# Editing a nanobody against a putative Pseudovibrio monooxygenase

The target was a putative monooxygenase from Pseudovibrio, possibly a single domain of it. The site was a mostly helical surface where exposed hydrophobic side chains lay among charged ones.

Target sequence: MKLISIEAKFHLNDVARAQKIFETQALDVRRLDGCESYDLYSSNNGAIVILQHWKSQEAFDVYRGSEFFTLLGKHLKPMMIEPPKTTIAEVDHSEH

Starting nanobody: EVQLVESGGGLVQAGGSLRLSCVASGITDSRPLQAWYRQPPGNERDWVATILLRGTIEADSVKGRFTVSRDNAKNTLYLQMNSLEPEDTATYYCWDFLRRIWGQGTLVTVSS

Predicted structure:
């Protein structure tokens, strides 16, 4: 299972707009095959974390090649105070 | 046995209009997630427009000119193309995100 963490920093006045942009597409991204989770967390200091779990690299690659990935970056990056930090990890997730 | 079939392409002069259709067969999803893409001659496939659960999104290059819609009773995705320009010349494909299938494409040629 792939875990993707995108850490970004915004001016406080932009956090609500960033949340709305994310939530507009999140309903549909969560419907993609292999999307286990797709969430945005925010703090009161302008920090935002987008956290995603994908069943496989292949599932993540379909998302990363989609307009959802491209448009999110296009709309969010201009509001970021600094370049975002992306972490990609392989996690062992067995359910029993 | 799941297929997408595009139609409605053709030759049109700049400023003209076309309506493309994509008929799905064997798809029983109550809320399909479907999109239009296009491939200009000699170029890669570019995204055009997507029908979402709540509304639509369009590429900037077509926003205000193209409208995507869906008739669920006919299991058909539409692309209404207005104010066509020569750069809109491409093969137009429909895509289903949930089934991961492409249609065969329909050619649109816009002459100046």
């Amino acid at each position: 299972m792939k875990l993707i963490s995108i850490e970004a920093k915004f001016h406080l006045n932009d956090v609500a707009r960033a949340q709305k942009i994310f939530e507009t597409q999140a309903l549909d991204v969560r419907r993609l095959d292999g999307c286990e989770s797709y969430d945005l967390y925010s703090s009161n200091n302008g920090a935002i974390v987008i956290l995603q779990h994908w069943k496989s690299q292949e599932a993540f690659d379909v998302y990363r090649g989609s307009e959802f990935f491209t448009l999110l970056g296009k709309h969010l990056k201009p509001m970021m105070i600094e370049p975002p930090k992306t972490t990609i990890a392989e996690v062992d997730h067995s359910e029993h | 046995e799941v297929q997408l079939v595009e139609s409605g392409g053709g030759l049109v002069q700049a400023g003209g209009s076309l309506r493309l259709s994509c008929v799905a067969s064997g798809i029983t999803d109550s809320r399909p997630l479907q999109a239009w893409y296009r491939q200009p001659p000699g170029n890669e496939r570019d995204w055009v427009a997507t029908i979402l659960l709540r509304g639509t999104i369009e590429a900037d290059s077509v926003k205000g000119r193209f409208t995507v819609s869906r008739d669920n009773a006919k299991n058909t995705l539409y692309l209404q193309m207005n104010s066509l320009e020569p750069e809109d010349t491409a093969t137009y494909y429909c895509w289903d995100f949930l089934r991961r299938i492409w249609g065969q494409g329909t050619l649109v040629t816009v002459s100046s």

Nothing here was measured: both the structures and the outcomes were computed predictions. Numbering runs sequentially along each chain and follows no antibody scheme.

In the starting model, binder L33 (CDR1), L52 (CDR2) and F97 (CDR3) gathered around target F68. Next to it, target E67 accepted hydrogen bonds from binder T50 in CDR2 and from Y37 and W47 in the framework. Binder D60 formed a salt bridge with target K74.

Each variant was made from, and compared with, the best design so far, called the template. Edited residues always belong to the binder.

## R31->E/R54->A

Binder R31 in CDR1 made a backbone hydrogen bond to target R31, while R54 in CDR2 had no lasting contact. In this model, R31->E/R54->A appeared to leave the binder far worse at binding the target. No reliable pose emerged. Losing two positive charges and adding a negative one may have been unfavorable near target D28, but the edits' effects could not be separated here.

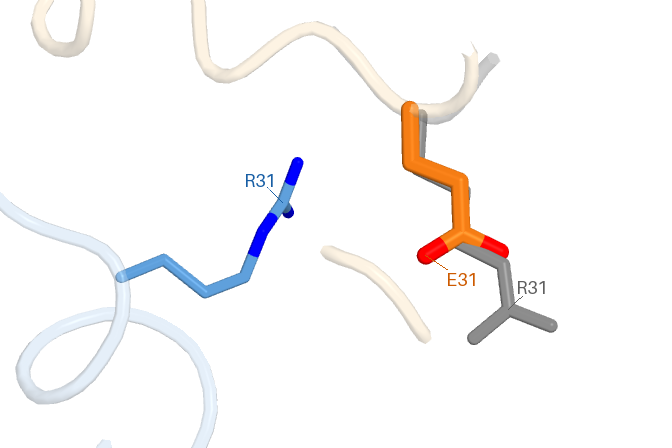
R31->E beside target R31, with the old side chain gray, the new one orange and the target blue. Only one of the repeated predictions is pictured each time, with dashes for its possible hydrogen bonds; some don't hold up in repeat predictions, and the text doesn't count them.

## L52->F

L52 rested against target D28 and F68. The prediction flagged L52->F as probably much looser than the template. The binder could not be placed with confidence. Since phenylalanine is also hydrophobic, its larger, flatter shape was the more plausible problem.

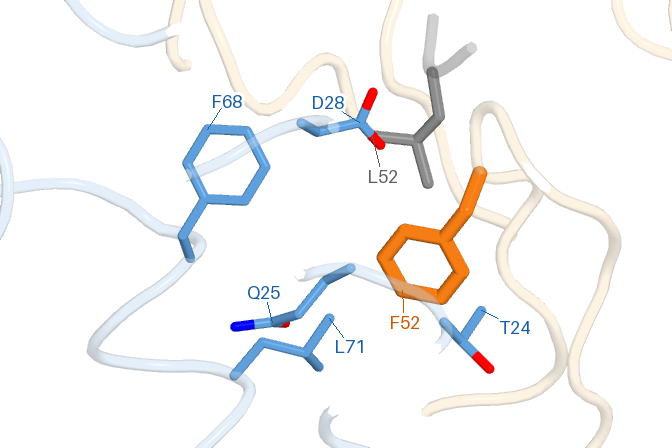
L52->F with target T24, Q25, D28, F68 and L71.

## R54->A

This edit shortened R54, which had no steady partner on the target, and left binder R31 alone. In silico, R54->A was expected to lower affinity sharply. No dependable complex formed, so this edit was damaging even without R31->E. The contacts did not explain why.

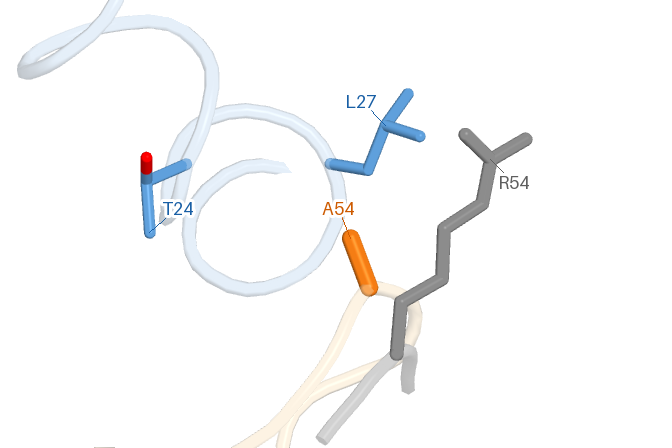
R54->A near target T24 and L27.

## L53->I

L53 in CDR2 touched target L27 and made a backbone hydrogen bond to target D28. L53->I was likely an improvement in predicted binding, and the variant became the template.

Isoleucine kept both interactions and also packed against target D28 and R31. It has the same atoms as leucine but branches closer to the backbone, which may have fitted this helix better. Even charged residues offer carbon atoms for such packing.

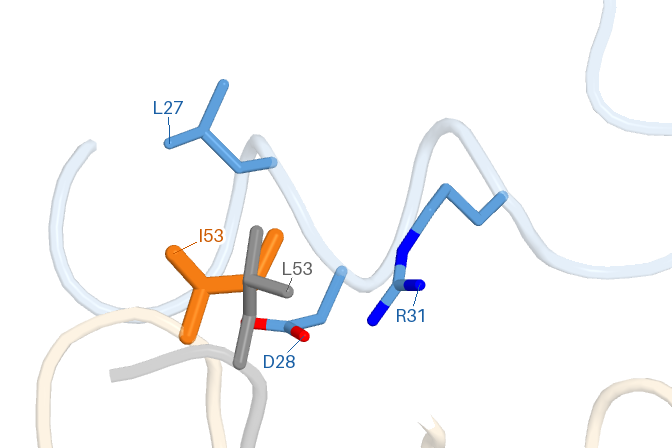
L53->I against target L27, D28 and R31.

## L52->W/I57->F

In the new template, L52 met target D28 and F68, and I57, also in CDR2, met target L71. After L52->W/I57->F, the binder was predicted to show a large loss in affinity. Its position became uncertain. Two bulky rings may have crowded the interface, though neither could be blamed individually.

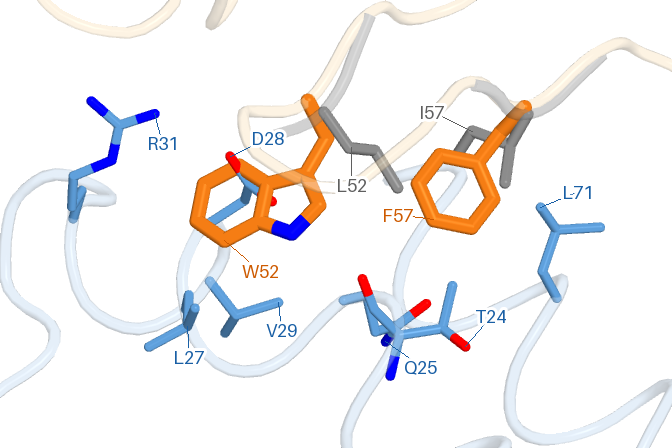
L52->W/I57->F laid onto the template's pose, near target T24, Q25, D28 and L71.

## R54->G

R54 now lay against target L27. As modelled, R54->G appeared to make the nanobody a much poorer binder, with no trustworthy pose. Removing the side chain may have cost that packing or some support for the loop. The latter would also fit the alanine result, where there had been no steady contact to lose.

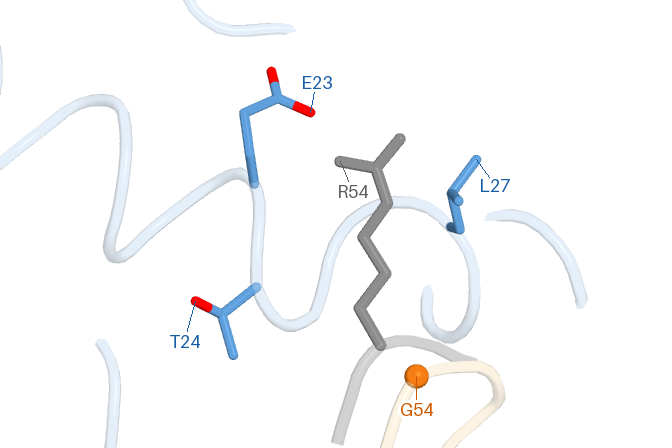
R54->G near target E23, T24 and L27.

## L33->M/L52->F

Both leucines contacted target D28 and F68. L33->M/L52->F was flagged in the model as probably far looser than the template. No convincing pose remained. L52->F had already been harmful alone, so the result said little about methionine except that it offered no rescue.

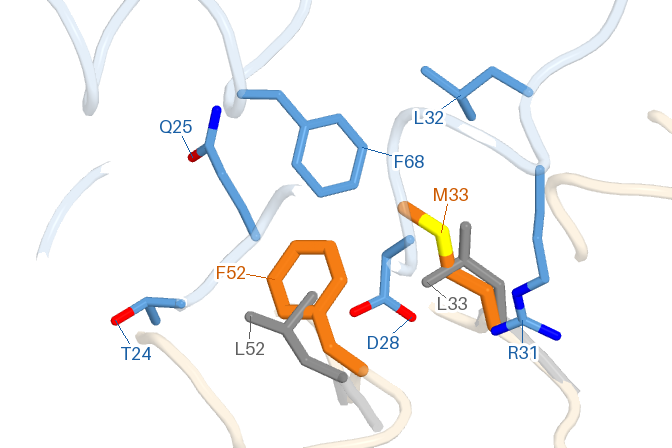
L33->M/L52->F overlaid on the template's pose, with target D28, R31, L32 and F68.

## L52->Y/R54->Y

Tyrosines replaced L52, which touched target D28 and F68, and R54, which touched target L27. By computation, L52->Y/R54->Y was expected to reduce affinity greatly. The complex was too uncertain to inspect. The result fitted both a size limit at position 52 and a need for arginine at 54, without distinguishing them.

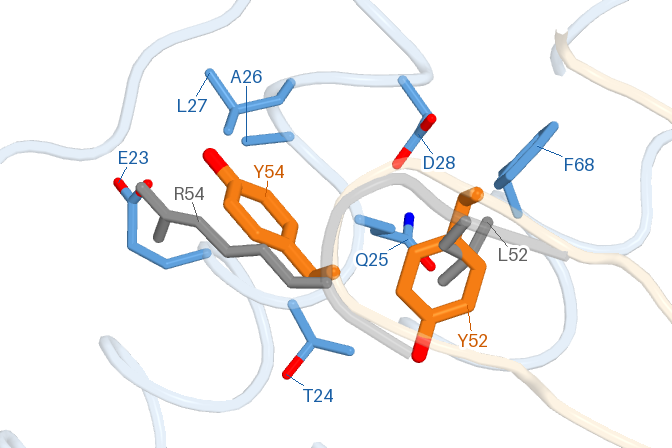
L52->Y/R54->Y laid onto the template's pose, near target T24, L27, D28 and F68.

## T50->K

T50 was one of the hydrogen-bond donors to target E67. T50->K was likely a major setback for predicted binding, and it left no credible pose. Lysine can pair with glutamate, but only with suitable geometry. It was probably too long for a place where threonine's short side chain already reached its partner.

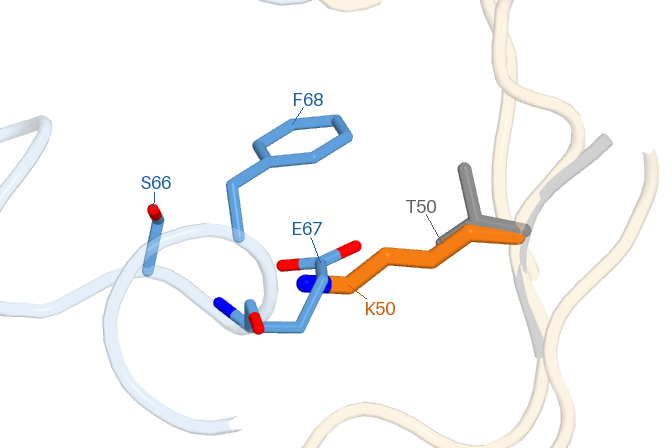
T50->K overlaid on the template's pose, beside target S66, E67 and F68.

## I57->L/F97->H

In the template, I57 contacted target L71, and F97 contacted target L32 and F68. After I57->L/F97->H, the binder was predicted to show a gain in affinity. Both edits were carried forward alongside L53->I.

L57 reached target F68 as well as L71. H97 retained the old ring's partners and added packing and a hydrogen bond with target E67. Elsewhere, binder T50 settled against target E67 and F68, while binder L52 lost touch with target F68. A polar ring plausibly suited this boundary between hydrophobic and acidic surface, but the gain belonged to the pair of edits.

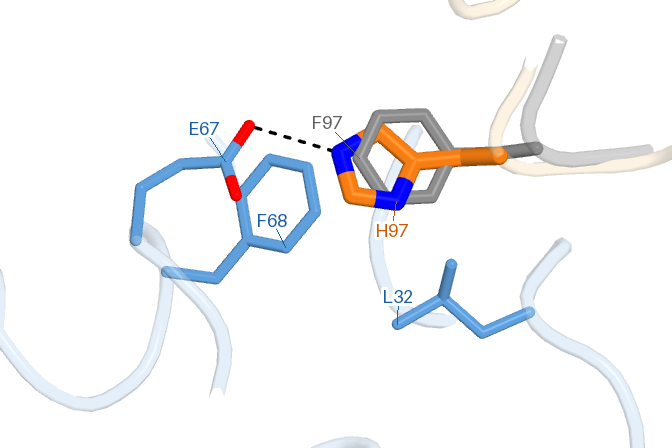
F97->H among target L32, E67 and F68.

## L52->R

L52 now sat against target T24, Q25 and D28. In this model, L52->R appeared to leave binding much weaker. There was no reliable pose, and so no evidence of a salt bridge to target D28. Like the aromatic replacements, arginine may simply have needed too much room.

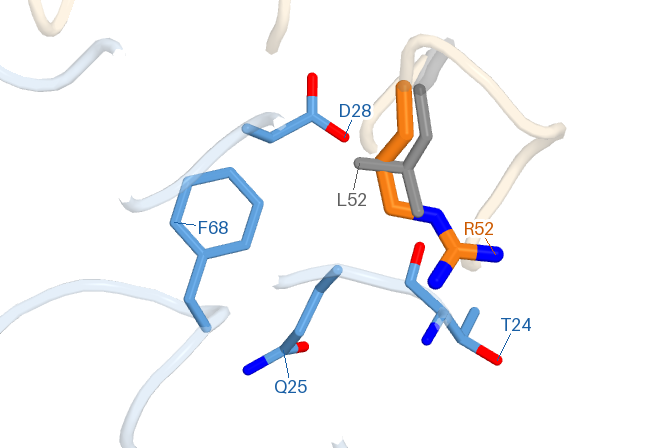
L52->R with target T24, Q25, D28 and F68.

## L52->F on the updated template

Phenylalanine again replaced L52, whose partners this time were target T24, Q25 and D28. The prediction marked L52->F as probably far looser than the template. F52 touched target D28 and F68, while binder T50 and L57 both lost their contacts with target F68. The ring seemed to gain its contact at its neighbors' expense.

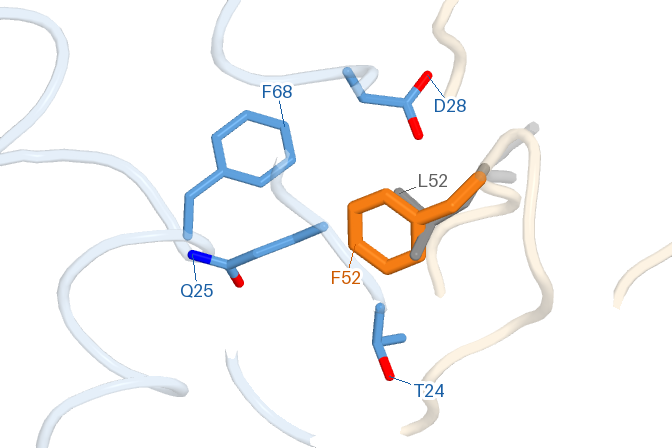
L52->F near target T24, Q25, D28 and F68.

## I53->V/L57->F

I53 packed against target L27, D28 and R31, and L57 against target F68 and L71. In silico, I53->V/L57->F was expected to cut affinity severely. The binder found no definite position. Valine may have underfilled one spot, or phenylalanine overfilled the other.

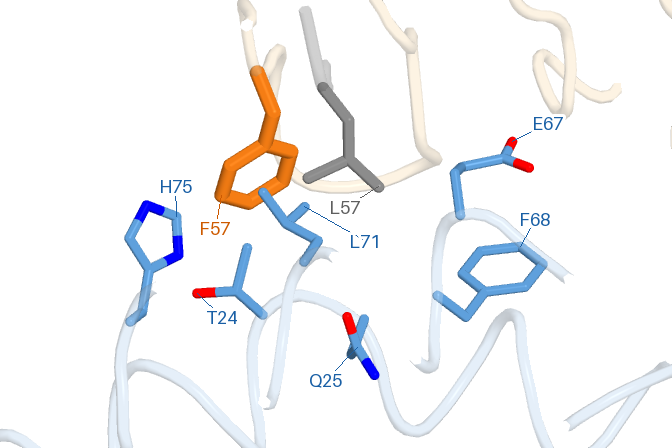
L57->F with target residues including E67, F68, L71 and H75.

## H97->M

H97 touched target L32, E67 and F68, and hydrogen-bonded to that glutamate. H97->M was likely a setback for computed binding, clear but milder than the earlier losses.

Methionine kept target L32 and F68 but lost both interactions with target E67. Target F68 also regained binder L52 and lost binder T50. This single edit suggested that histidine's polar ring supplied something that hydrophobic packing alone did not.

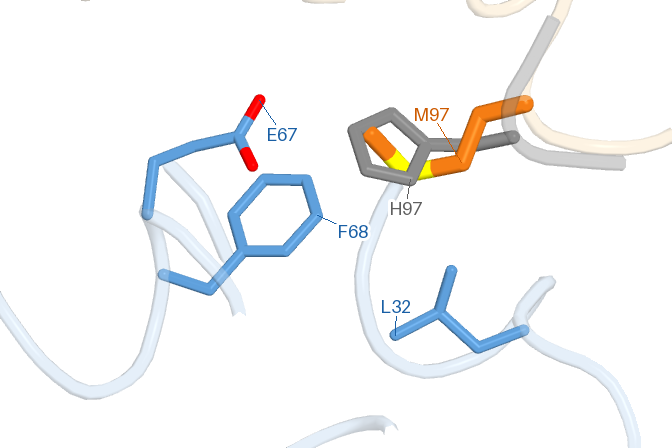
H97->M among target L32, E67 and F68.

## L57->Y

L57 lay across target F68 and L71. After L57->Y, the binder was predicted to show a steep loss in affinity relative to the template.

It adopted a different pose, with Y57 hydrogen-bonding to target E7 and contacting target Y41, S42, S43, A47, I48 and V49. Tyrosine probably fitted the original site poorly. New contacts on another surface need not signal a better design.

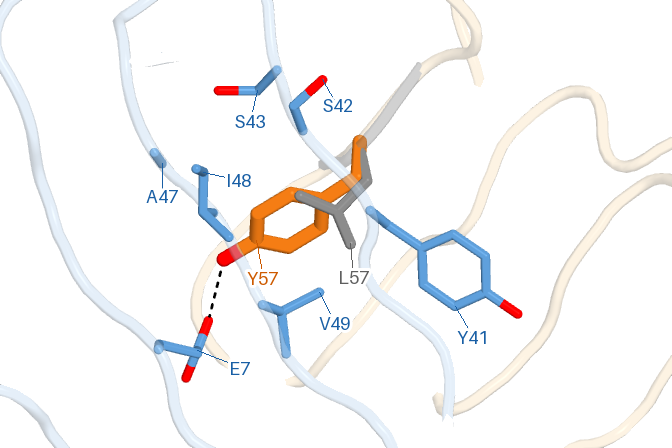
L57->Y near target E7, Y41, S42 and V49, with the old binder laid onto the new pose.

## R54->M/H97->S

R54 leaned on target L27, while H97 engaged target L32, E67 and F68. As modelled, R54->M/H97->S appeared to leave the binder far less able to bind, and no pose could be trusted. Serine is polar but probably too small to replace histidine's packing, although losing R54 might have been enough by itself.

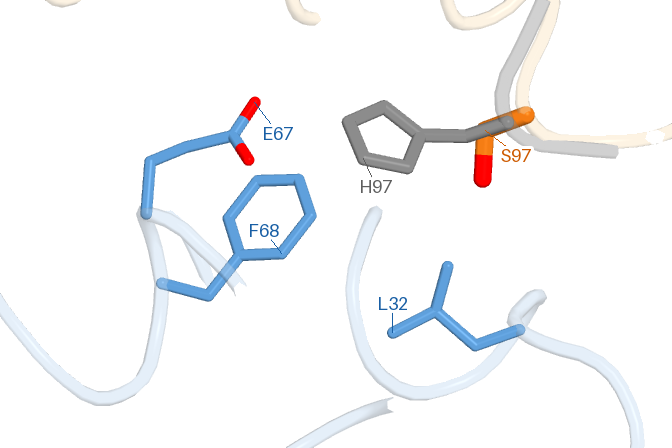
H97->S laid onto the template's pose, beside target L32, E67 and F68.

## L33->A/I53->L

L33 contacted target D28 and F68. I53, here returned to leucine, contacted target L27, D28 and R31. The model flagged L33->A/I53->L as probably much looser than the template.

The pose shifted, and neither new residue held a steady contact. Binder W47 lost its hydrogen bond to target E67, binder T50 left target F68, and binder L98 left target R31. The edited pair may have helped seat the whole interface.

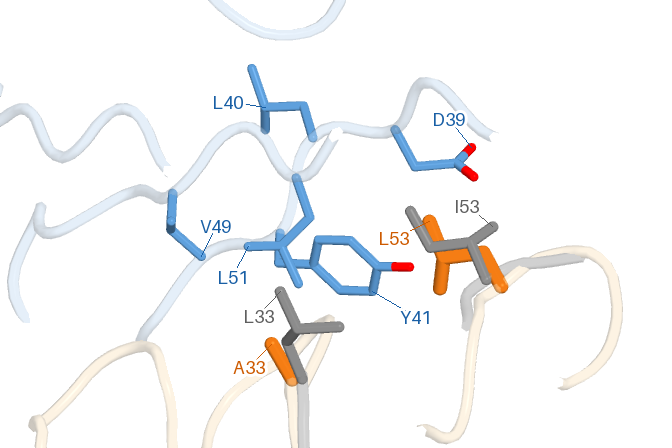
L33->A/I53->L near target D39, L40, Y41, V49 and L51, with the old binder laid onto the new pose.

## L33->I/R54->L

L33 met target D28 and F68, and R54 met target L27. In silico, L33->I/R54->L was expected to lower affinity substantially.

I33 touched target D28 and R31 but no longer target F68, which binder L52 picked up. L54 still reached target L27. Target E67 lost its hydrogen bond from binder W47 and its packing with binder T50. Either edit could have disturbed the fit around that glutamate.

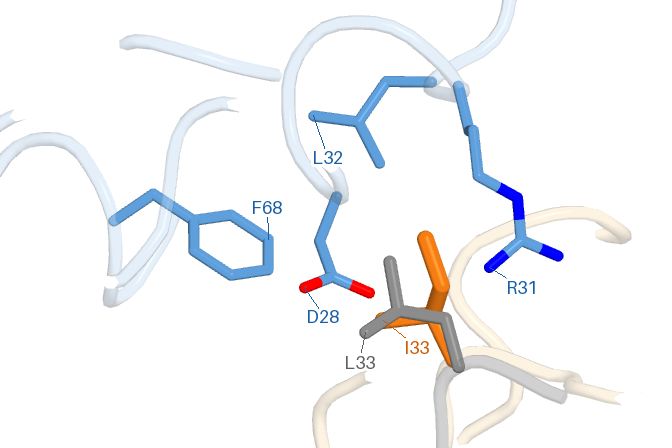
L33->I with target D28, R31, L32 and F68.

## R31->P/A35->S

In CDR1, binder R31 made its backbone hydrogen bond to target R31, and A35 only grazed target E67. R31->P/A35->S was likely a large setback for predicted binding. The placement was too uncertain to show whether serine reached the glutamate. Proline restricts the backbone and may have distorted the loop, but it was not tested alone.

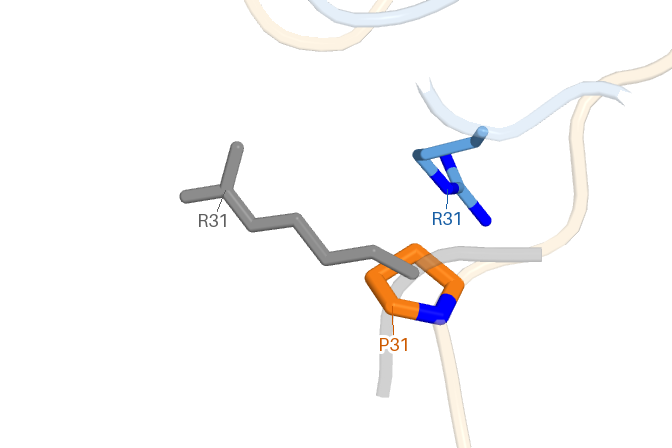
R31->P beside target R31.

## The final design and what the target wants

The best design carried L53->I/I57->L/F97->H. It had a confidently modelled interface and was predicted to bind far better than the starting nanobody.

Final sequence: EVQLVESGGGLVQAGGSLRLSCVASGITDSRPLQAWYRQPPGNERDWVATILIRGTLEADSVKGRFTVSRDNAKNTLYLQMNSLEPEDTATYYCWDHLRRIWGQGTLVTVSS

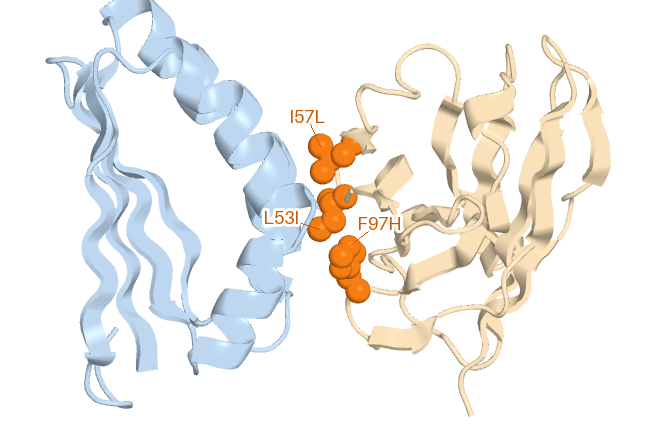
The final complex, with the target pale blue, the binder pale orange and the side chains from L53->I/I57->L/F97->H as orange spheres.

The predictions favored medium-sized aliphatic side chains on the target's helices: binder L33 and L57 around target F68, binder L52 against target T24, Q25 and D28, and binder I53 against target L27, D28 and R31. Shape mattered even at equal size, as isoleucine at position 53 showed.

They also favored hydrogen-bond donors around target E67, supplied by binder Y37, W47, T50 and H97. Position 50 appeared to suit a short polar side chain, and position 97 a polar ring that could also pack against target L32 and F68. Binder Y37 and W47 were never varied, nor were binder D60, paired with target K74, and binder L98, resting on target R31, so their importance was inferred from contacts alone.

The predictions argued against larger side chains at position 52, aromatic rings at 57 and lysine at 50. Every variant that replaced binder R54 fared much worse despite that residue's modest contact. The same held for binder R31 and L33, though these were changed only alongside other edits. Overall, the modelled site rewarded small adjustments of shape and polarity over added bulk or charge.